Engineer: What is the starting design, and how does it sit?

The target is a Panacea domain-containing protein from Bacillota: MDEKVGAVTAKMSVMDVAKYFLSKSRPGTKWAVTHLKLQKLVYYAQAWYLALHHELLFDERLEAWAHGPVSPVVYRNYRSYGYREIPPCEDDIDVCDEVKAVLDAVWEVYGHRSARWLEQKTHMERPWKQAREGIPSGRRSRAVIDTSLMEQYYSSLLKSS

The binder is a 63-residue minibinder: MSELDEQELYDRVAELFGGSDDDDDDDGENTPESPQRATRRFIEVAKKLYKERYGPNYPKFFQ

The predicted pose of the binder on its target:
């Protein structure tokens, strides 16, 4: 009985994505992960997975908060850390090769940047800006970031590079 | 407590501590085009990692 290799769904929970990045963190260095930074890493994981694979990495929604995209699930699990560095996750997170390549690239490019640098980058990009349309700067909002627009926008960046 | 009240704590942390990291060691140009430069680096890194995992026949979306 031969079974052909089919497409592998790479779906993860948003918490497994967060834990993966925490497993790579190095406290006390620029590779430390605070809650603020974690939210941006999770956002870029979904953004680039959508651009490269045309599928959602995770189903949980992202919201356009004043200081950048936020997963409410990740927020609720890590809000108690406030400004503090989150300890590295010691769990082995099982991640298939296609997902791992995307997450490792996100980590290498963004993981050493400050939360503010990442926030400013998301503020310049269409998916966050569209979700904030009509909302005064700094005003709190739960507007959902459109994943179809995420896919469109970040795919367009791949083509122009 | 409302979900908007939850945002207040997050926003205060971001305002007070979000810029505490020093980003000076990654700025390769005086006026970086942040989206394009980061995108170019992302693509280069992703290609390298895919080639390491799959060899010369890595997935075609990079071809």
């Amino acid at each position: 009985m031969d079974e052909k290799v089919g497409a592998v769904t790479a779906k993860m929970s948003v918490m497994d994505v967060a834990k993966y990045f925490l497993s790579k963190s190095r406290p006390g260095t620029k590779w430390a992960v605070t809650h603020l930074k974690l939210q941006k890493l999770v956002y870029y994981a979904q953004a680039w997975y959508l651009a490269l694979h045309h599928e959602l990495l995770f189903d949980e929604r992202l919201e356009a908060w004043a200081h950048g995209p936020v997963s409410p699930v990740v927020y609720r699990n890590y809000r108690s850390y406030g400004y503090r560095e989150i300890p590295p996750c010691e769990d082995d997170i099982d991640v298939c090769d296609e997902v791992k390549a995307v997450l490792d690239a996100v980590w290498e490019v963004y993981g050493h940047r400050s939360a503010r640098w990442l926030e400013q980058k998301t503020h310049m990009e269409r998916p966050w800006k569209q979700a904030r349309e009509g909302i005064p700067s700094g005003r709190r909002s739960r507007a959902v970031i459109d994943t179809s627009l995420m896919e469109q926008y970040y795919s367009s960046l791949l083509k122009s590079s | 407590m409302s979900e908007l009240d939850e945002q207040e704590l997050y926003d205060r942390v971001a305002e007070l501590f979000g810029g505490s990291d020093d980003d000076d060691d990654d700025d390769g140009e005086n006026t970086p085009e942040s989206p394009q430069r980061a995108t170019r680096r992302f693509i280069e890194v992703a290609k390298k990692l895919y080639k390491e995992r799959y060899g010369p026949n890595y997935p075609k979306f990079f071809q």

Analyst: Structures and outcomes here are all computed, with no lab measurement behind them. The binder's first helix sets Tyr10 among target His35, Leu36, Trp65, Val70 and Tyr75. An acidic loop leads to the second helix, whose Phe42 nestles against target Trp48, Leu52 and Val109. A short third helix also reaches target Leu52.

Engineer: What happens if binder glutamine 7 goes to tryptophan and tyrosine 10 to serine?

Analyst: The variant ranks worse, with no reliable placement. Gln7 had hydrogen-bonded to the backbone of target Ser141, and Tyr10 filled a largely hydrophobic pocket. Serine probably leaves that hollow, though tryptophan's bulk may also hurt.

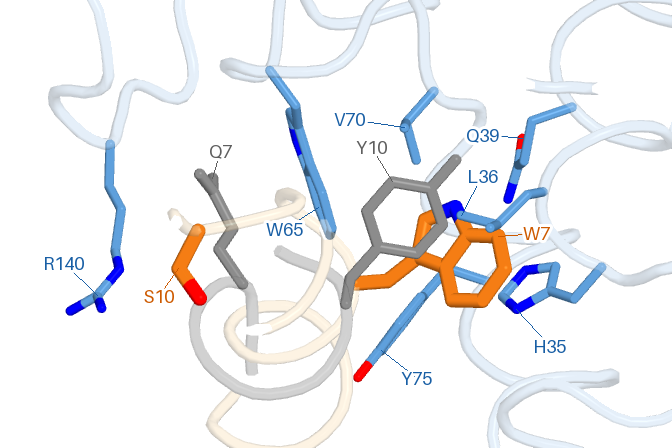
Glutamine 7 to tryptophan and tyrosine 10 to serine near target Leu36, Trp65 and Arg140, with old side chains gray, new ones orange and target residues blue. Dashes in these pictures mark polar contacts in a single prediction; only those that persist from model to model count as bonds in the text.

Engineer: Aspartate 23 to glutamate, with phenylalanine 62 to valine?

Analyst: Predicted binding is unchanged. Loop residue Asp23 only grazed target Ser114, and glutamate finds no lasting partner. Val62 gives up the ring's contact with target Leu52, which seems dispensable.

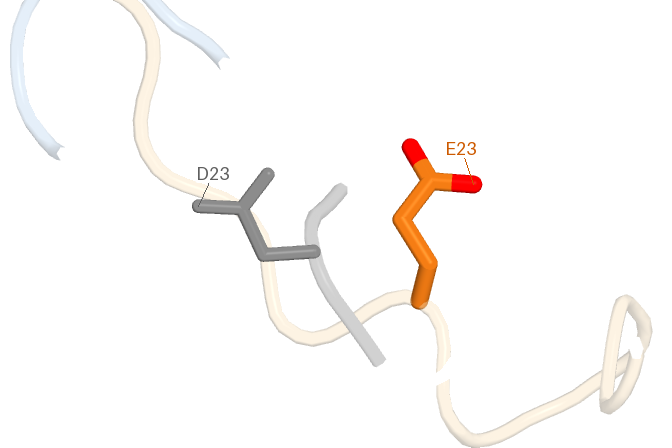
Aspartate 23 to glutamate, with no target residue close enough to draw.

Engineer: Valine 45 to alanine and phenylalanine 61 to valine?

Analyst: This is a poorer predicted binder, and its position is uncertain. Val45 lay against target Ala105, Glu108 and Val109, and Phe61 against target Leu52 and His53. Shrinking both plausibly removes too much nonpolar surface.

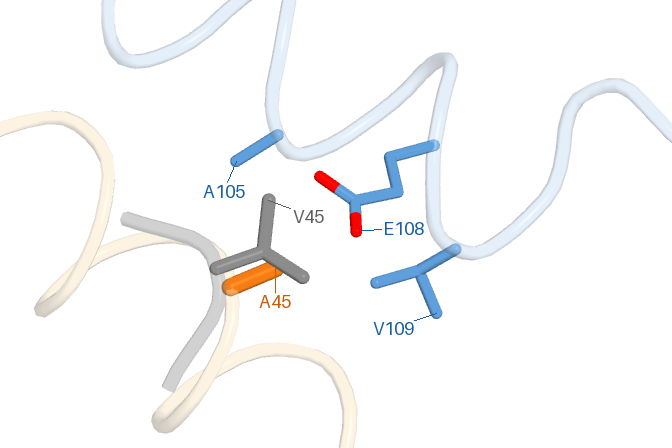
Valine 45 to alanine beside target Ala105, Glu108 and Val109.

Engineer: How about glutamate 3 to glutamine and phenylalanine 42 to proline?

Analyst: It ranks worse, without a dependable pose. Glutamine lacks the charge for Glu3's salt bridge to target Arg142. Proline removes the second helix's buried ring and a backbone hydrogen-bond donor, making it the likelier culprit.

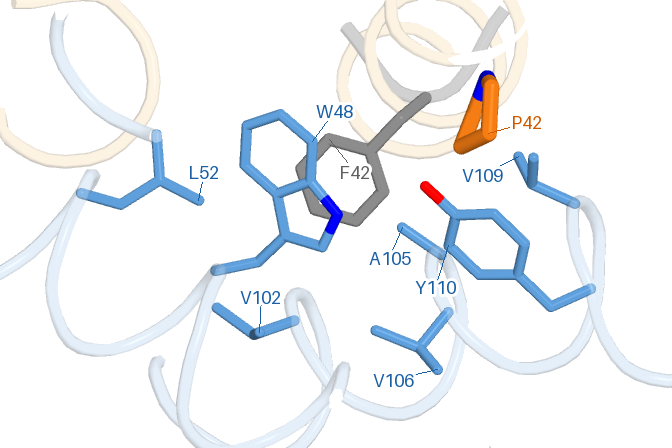
Phenylalanine 42 to proline among target Trp48, Leu52, Val106 and Val109.

Engineer: Valine 13 to isoleucine and proline 35 to phenylalanine?

Analyst: Predicted binding is greatly improved, and this becomes the incumbent, the design to beat. Ile13 keeps target Leu36 and Tyr83 and adds Gly82. Pro35 touched only target Met124, whereas Phe35 also spreads over Trp117, Gln120 and Lys121. Covering that aromatic and aliphatic surface may explain much of the gain, though neither change is tested alone.

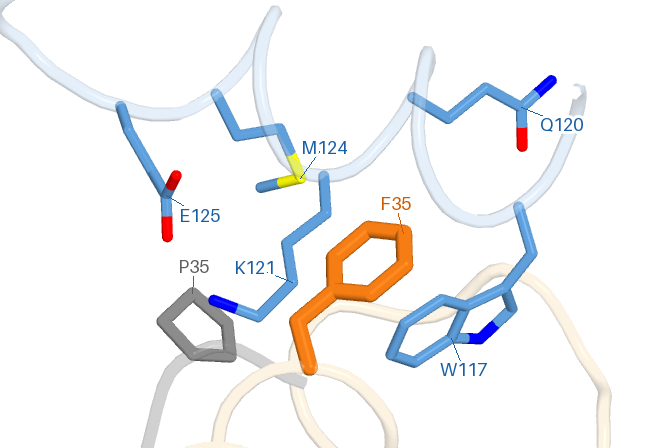
Proline 35 to phenylalanine by target Trp117, Gln120, Lys121 and Met124.

Engineer: From there, glutamate 3 to serine and glutamate 6 to lysine?

Analyst: The pair is predicted to diminish binding. The glutamates formed salt bridges with target Arg142 and Arg79 respectively, and neither replacement holds a contact. Lysine also brings positive charge to a basic area, which probably repels it.

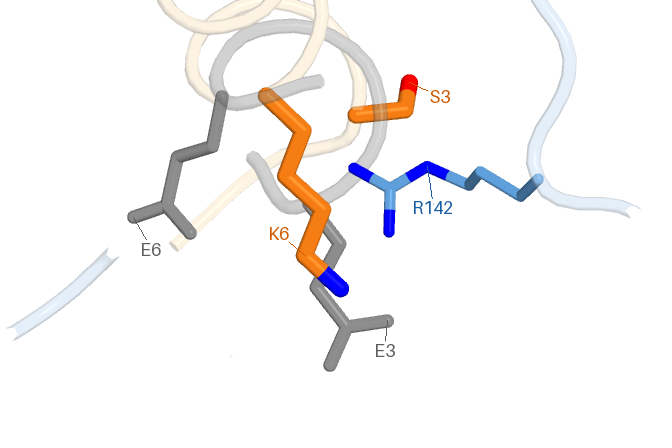
Glutamate 3 to serine and glutamate 6 to lysine, with target Arg142.

Engineer: Leucine 49 to glutamate and tyrosine 50 to leucine?

Analyst: It ranks about level, so the incumbent stays. Glu49 loses target Ala105 and sits near the like-charged Asp104, while Leu50 loses target His53 and Val102. A new hydrogen bond from binder Tyr54 to the backbone of target Glu98 may compensate.

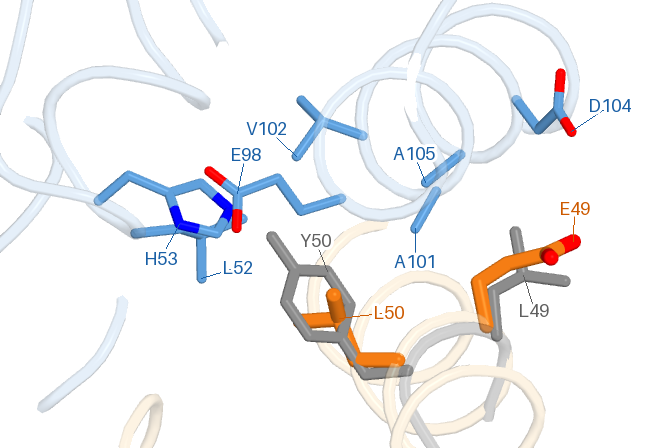
Leucine 49 to glutamate and tyrosine 50 to leucine near target His53, Ala101 and Asp104.

Engineer: Tyrosine 10 to phenylalanine and aspartate 26 to proline?

Analyst: This ranks better and becomes the incumbent. Phe10 keeps most of the pocket contacts but gives up the hydrogen bond to target Lys40. Position 26 has no steady contact before or after, yet binder Asp21 now engages target Arg113 and Ser114. Proline may stiffen the loop helpfully, but the credit cannot be divided.

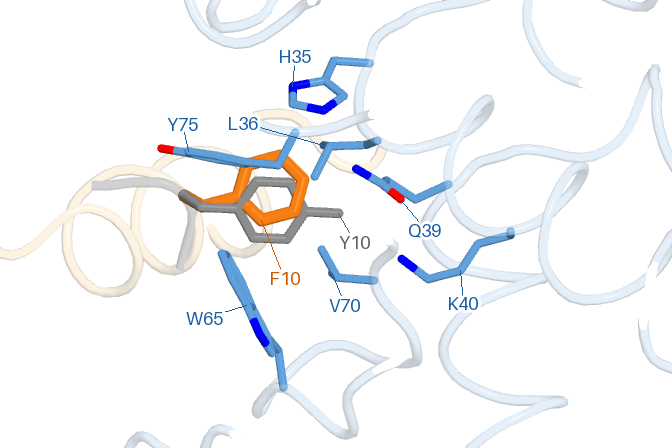
Tyrosine 10 to phenylalanine among target Leu36, Lys40, Trp65 and Tyr75.

Engineer: And phenylalanine 10 to tyrosine, with isoleucine 13 to alanine?

Analyst: Predicted binding holds steady, so neither is kept. Tyr10 regains its bond to target Lys40, while Ala13 only brushes target Leu36 and Tyr83. Either the effects cancel or both positions have some latitude.

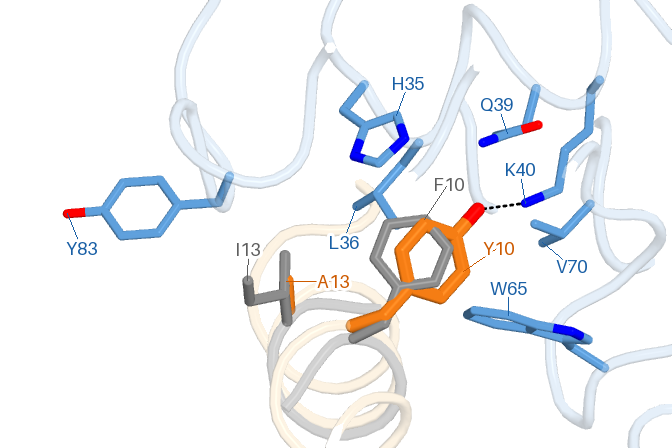
Phenylalanine 10 to tyrosine and isoleucine 13 to alanine near target Leu36, Lys40 and Tyr83.

Engineer: Glutamine 7 to glutamate and tyrosine 54 to isoleucine?

Analyst: The variant ranks alongside the incumbent, which remains. Glu7 trades the hydrogen bond to target Ser141 for salt bridges with Arg140 and Arg142, perhaps an even exchange. Ile54 keeps target Glu98 and adds Asp97, acidic partners that offer a hydrophobe little.

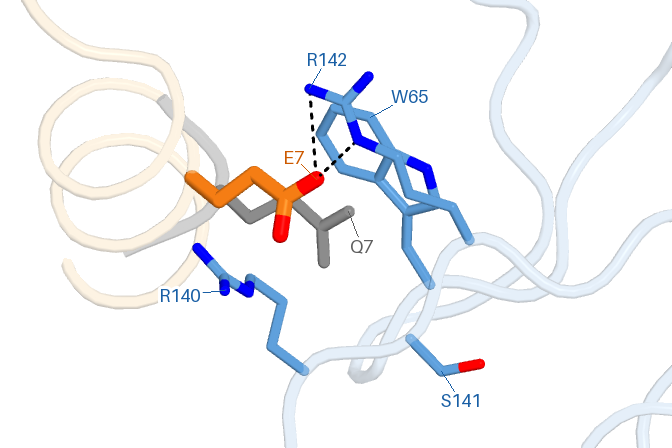
Glutamine 7 to glutamate beside target Trp65, Arg140, Ser141 and Arg142.

Engineer: Aspartate 21 to glutamate and phenylalanine 62 to glutamine?

Analyst: Predicted binding is reduced. Asp21 paired with target Arg113 and hydrogen-bonded to Ser114; glutamate, one carbon longer, keeps neither. Gln62 loses target Leu52, but that loss was tolerated with valine, so suspicion leans toward position 21.

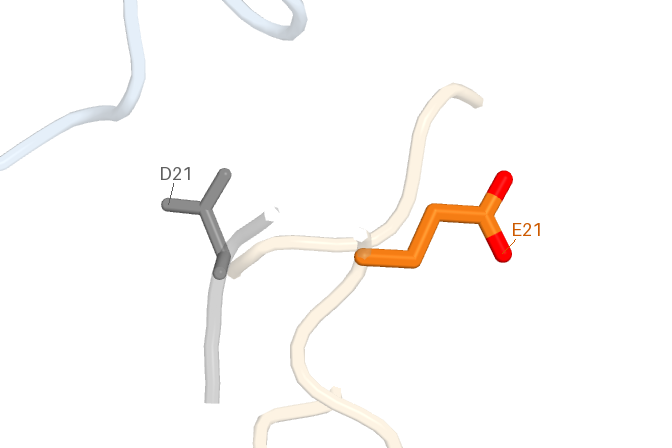
Aspartate 21 to glutamate, with no target residue within drawing range.

Engineer: Alanine 14 to tyrosine and arginine 53 to histidine?

Analyst: It ranks far worse. Ala14 sat against target Leu36 and His67. Tyrosine also reaches Ala115, Arg116 and Glu119 there, but binder Ile13 comes off Leu36, suggesting the ring wedges the helix away. His53 meanwhile loses the salt bridge to target Asp104.

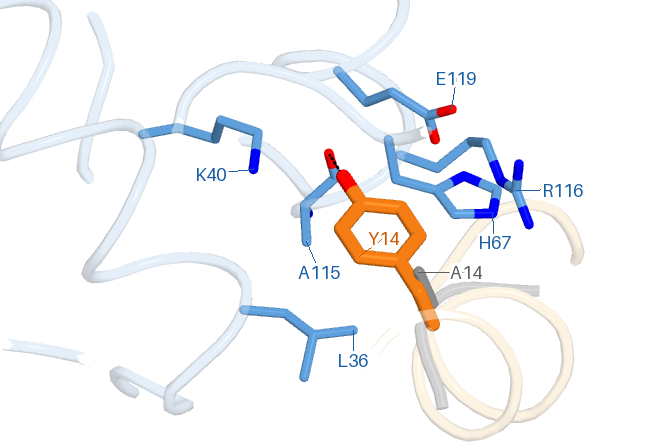
Alanine 14 to tyrosine among target Leu36, His67, Arg116 and Glu119.

Engineer: Asparagine 30 to proline and tyrosine 50 to phenylalanine?

Analyst: Together they are predicted to boost binding, giving a new incumbent. Pro30 keeps the contacts with target Trp117 and Gln120 and may steady the loop. Phe50 drops the hydrogen bond to target His53 but still lies against it and adds Leu52 and Val102, nonpolar neighbours that suit a plain ring. Either change could be responsible.

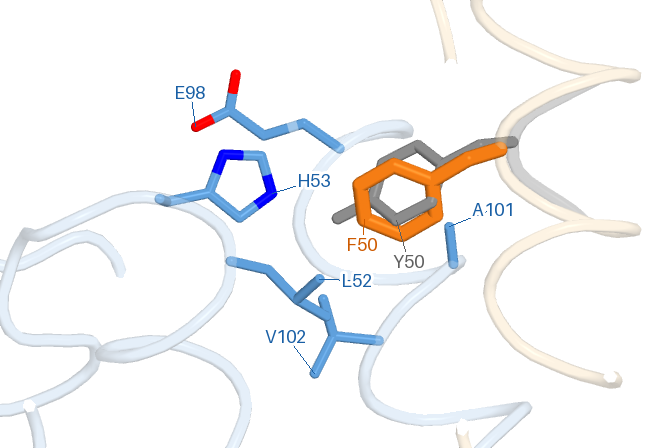
Tyrosine 50 to phenylalanine near target Leu52, His53, Ala101 and Val102.

Engineer: Alanine 14 to phenylalanine and aspartate 21 to serine?

Analyst: That is a much poorer predicted binder. Phe14 reaches the same extra target residues as tyrosine, while Ser21 loses the links to target Arg113 and Ser114. Both rings at position 14 accompany large drops, which suggests crowding, although each comes with another change.

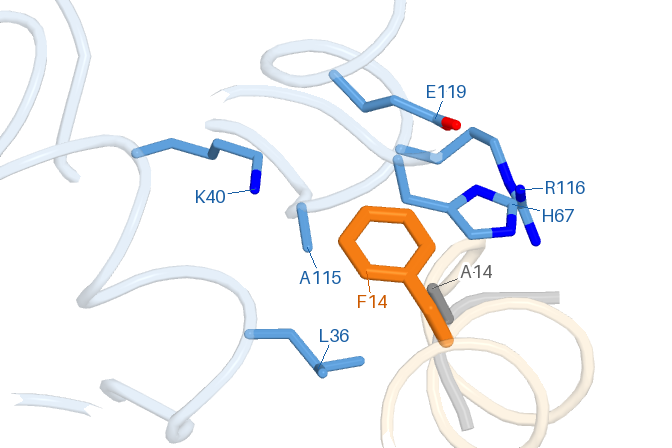
Alanine 14 to phenylalanine beside target Leu36, His67, Ala115 and Arg116.

Engineer: Alanine 38 to phenylalanine and tyrosine 54 to phenylalanine?

Analyst: Predicted binding is sharply reduced. Ala38 touched only target Trp117; the ring also meets Val109, Tyr110, Arg113 and Lys121. However, binder Arg41 loses its salt bridge to target Glu108, and binder Phe42 leaves target Leu52, so the bulk may displace the helix. Phe54 settles against target Asp97 and Glu98, much as isoleucine did without harm.

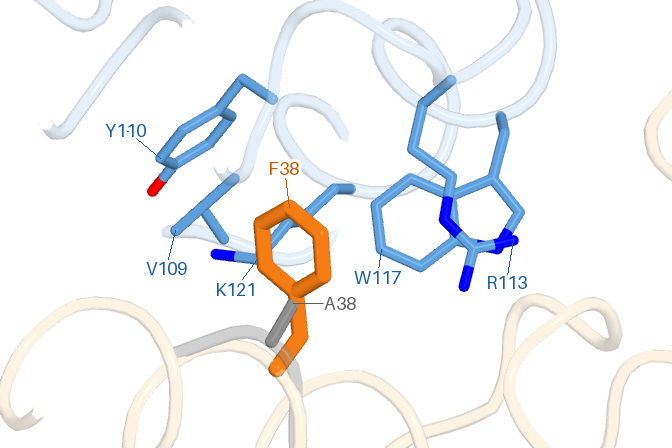
Alanine 38 to phenylalanine among target Val109, Tyr110, Arg113 and Trp117.

Engineer: Aspartate 25 to asparagine and leucine 49 to aspartate?

Analyst: It ranks worse. Neutral Asn25 loses a salt bridge to target Arg113, though binder Asp27 picks one up. Asp49 all but leaves leucine's patch on target Ala101, Asp104 and Ala105. Glutamate was tolerated there, so charge alone seems an insufficient explanation; the shorter chain may matter.

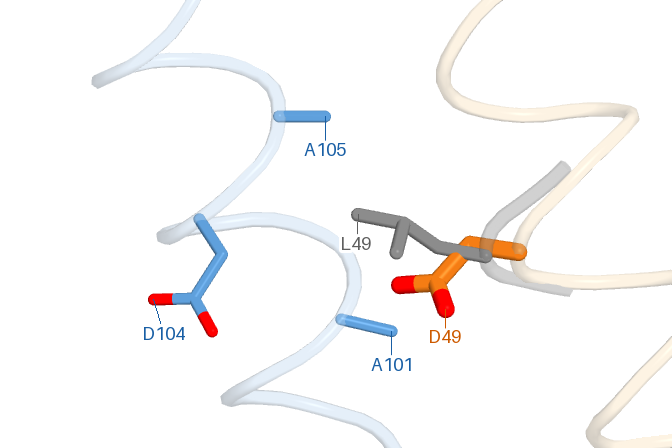
Leucine 49 to aspartate near target Ala101, Asp104 and Ala105.

Engineer: Which design is best overall?

Analyst: The incumbent carrying Phe10, Ile13, Pro26, Pro30, Phe35 and Phe50, which ranks far better than the start and has a confidently predicted interface.

Its sequence is: MSELDEQELFDRIAELFGGSDDDDDPDGEPTPESFQRATRRFIEVAKKLFKERYGPNYPKFFQ

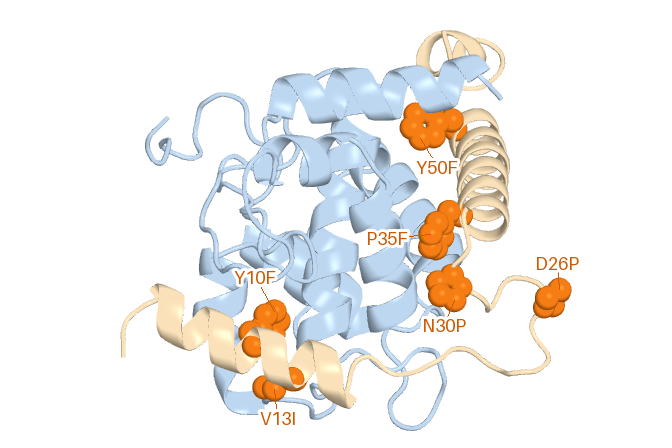
The whole final complex, target pale blue and binder pale orange, with side chains that differ from the start as orange spheres.

Engineer: So what does this target want from a binder?

Analyst: The predictions favor aromatic rings at binder position 10, by target Leu36 and Trp65; at 35, over target Trp117 and Met124; and at 42, against target Trp48 and Leu52. Binder Ile13, Val45, Leu49, Phe50 and Phe61 add nonpolar packing. Acids suit binder positions 3, 6 and 21, facing target arginines, with aspartate preferred at 21, and the loop takes prolines at 26 and 30.

As inferences from paired changes, the predictions also favor keeping binder positions 14 and 38 small, even though rings there touch more of the target. They argue against proline at 42, stripping the ring from 10, and removing or reversing the charges that meet the target's arginines.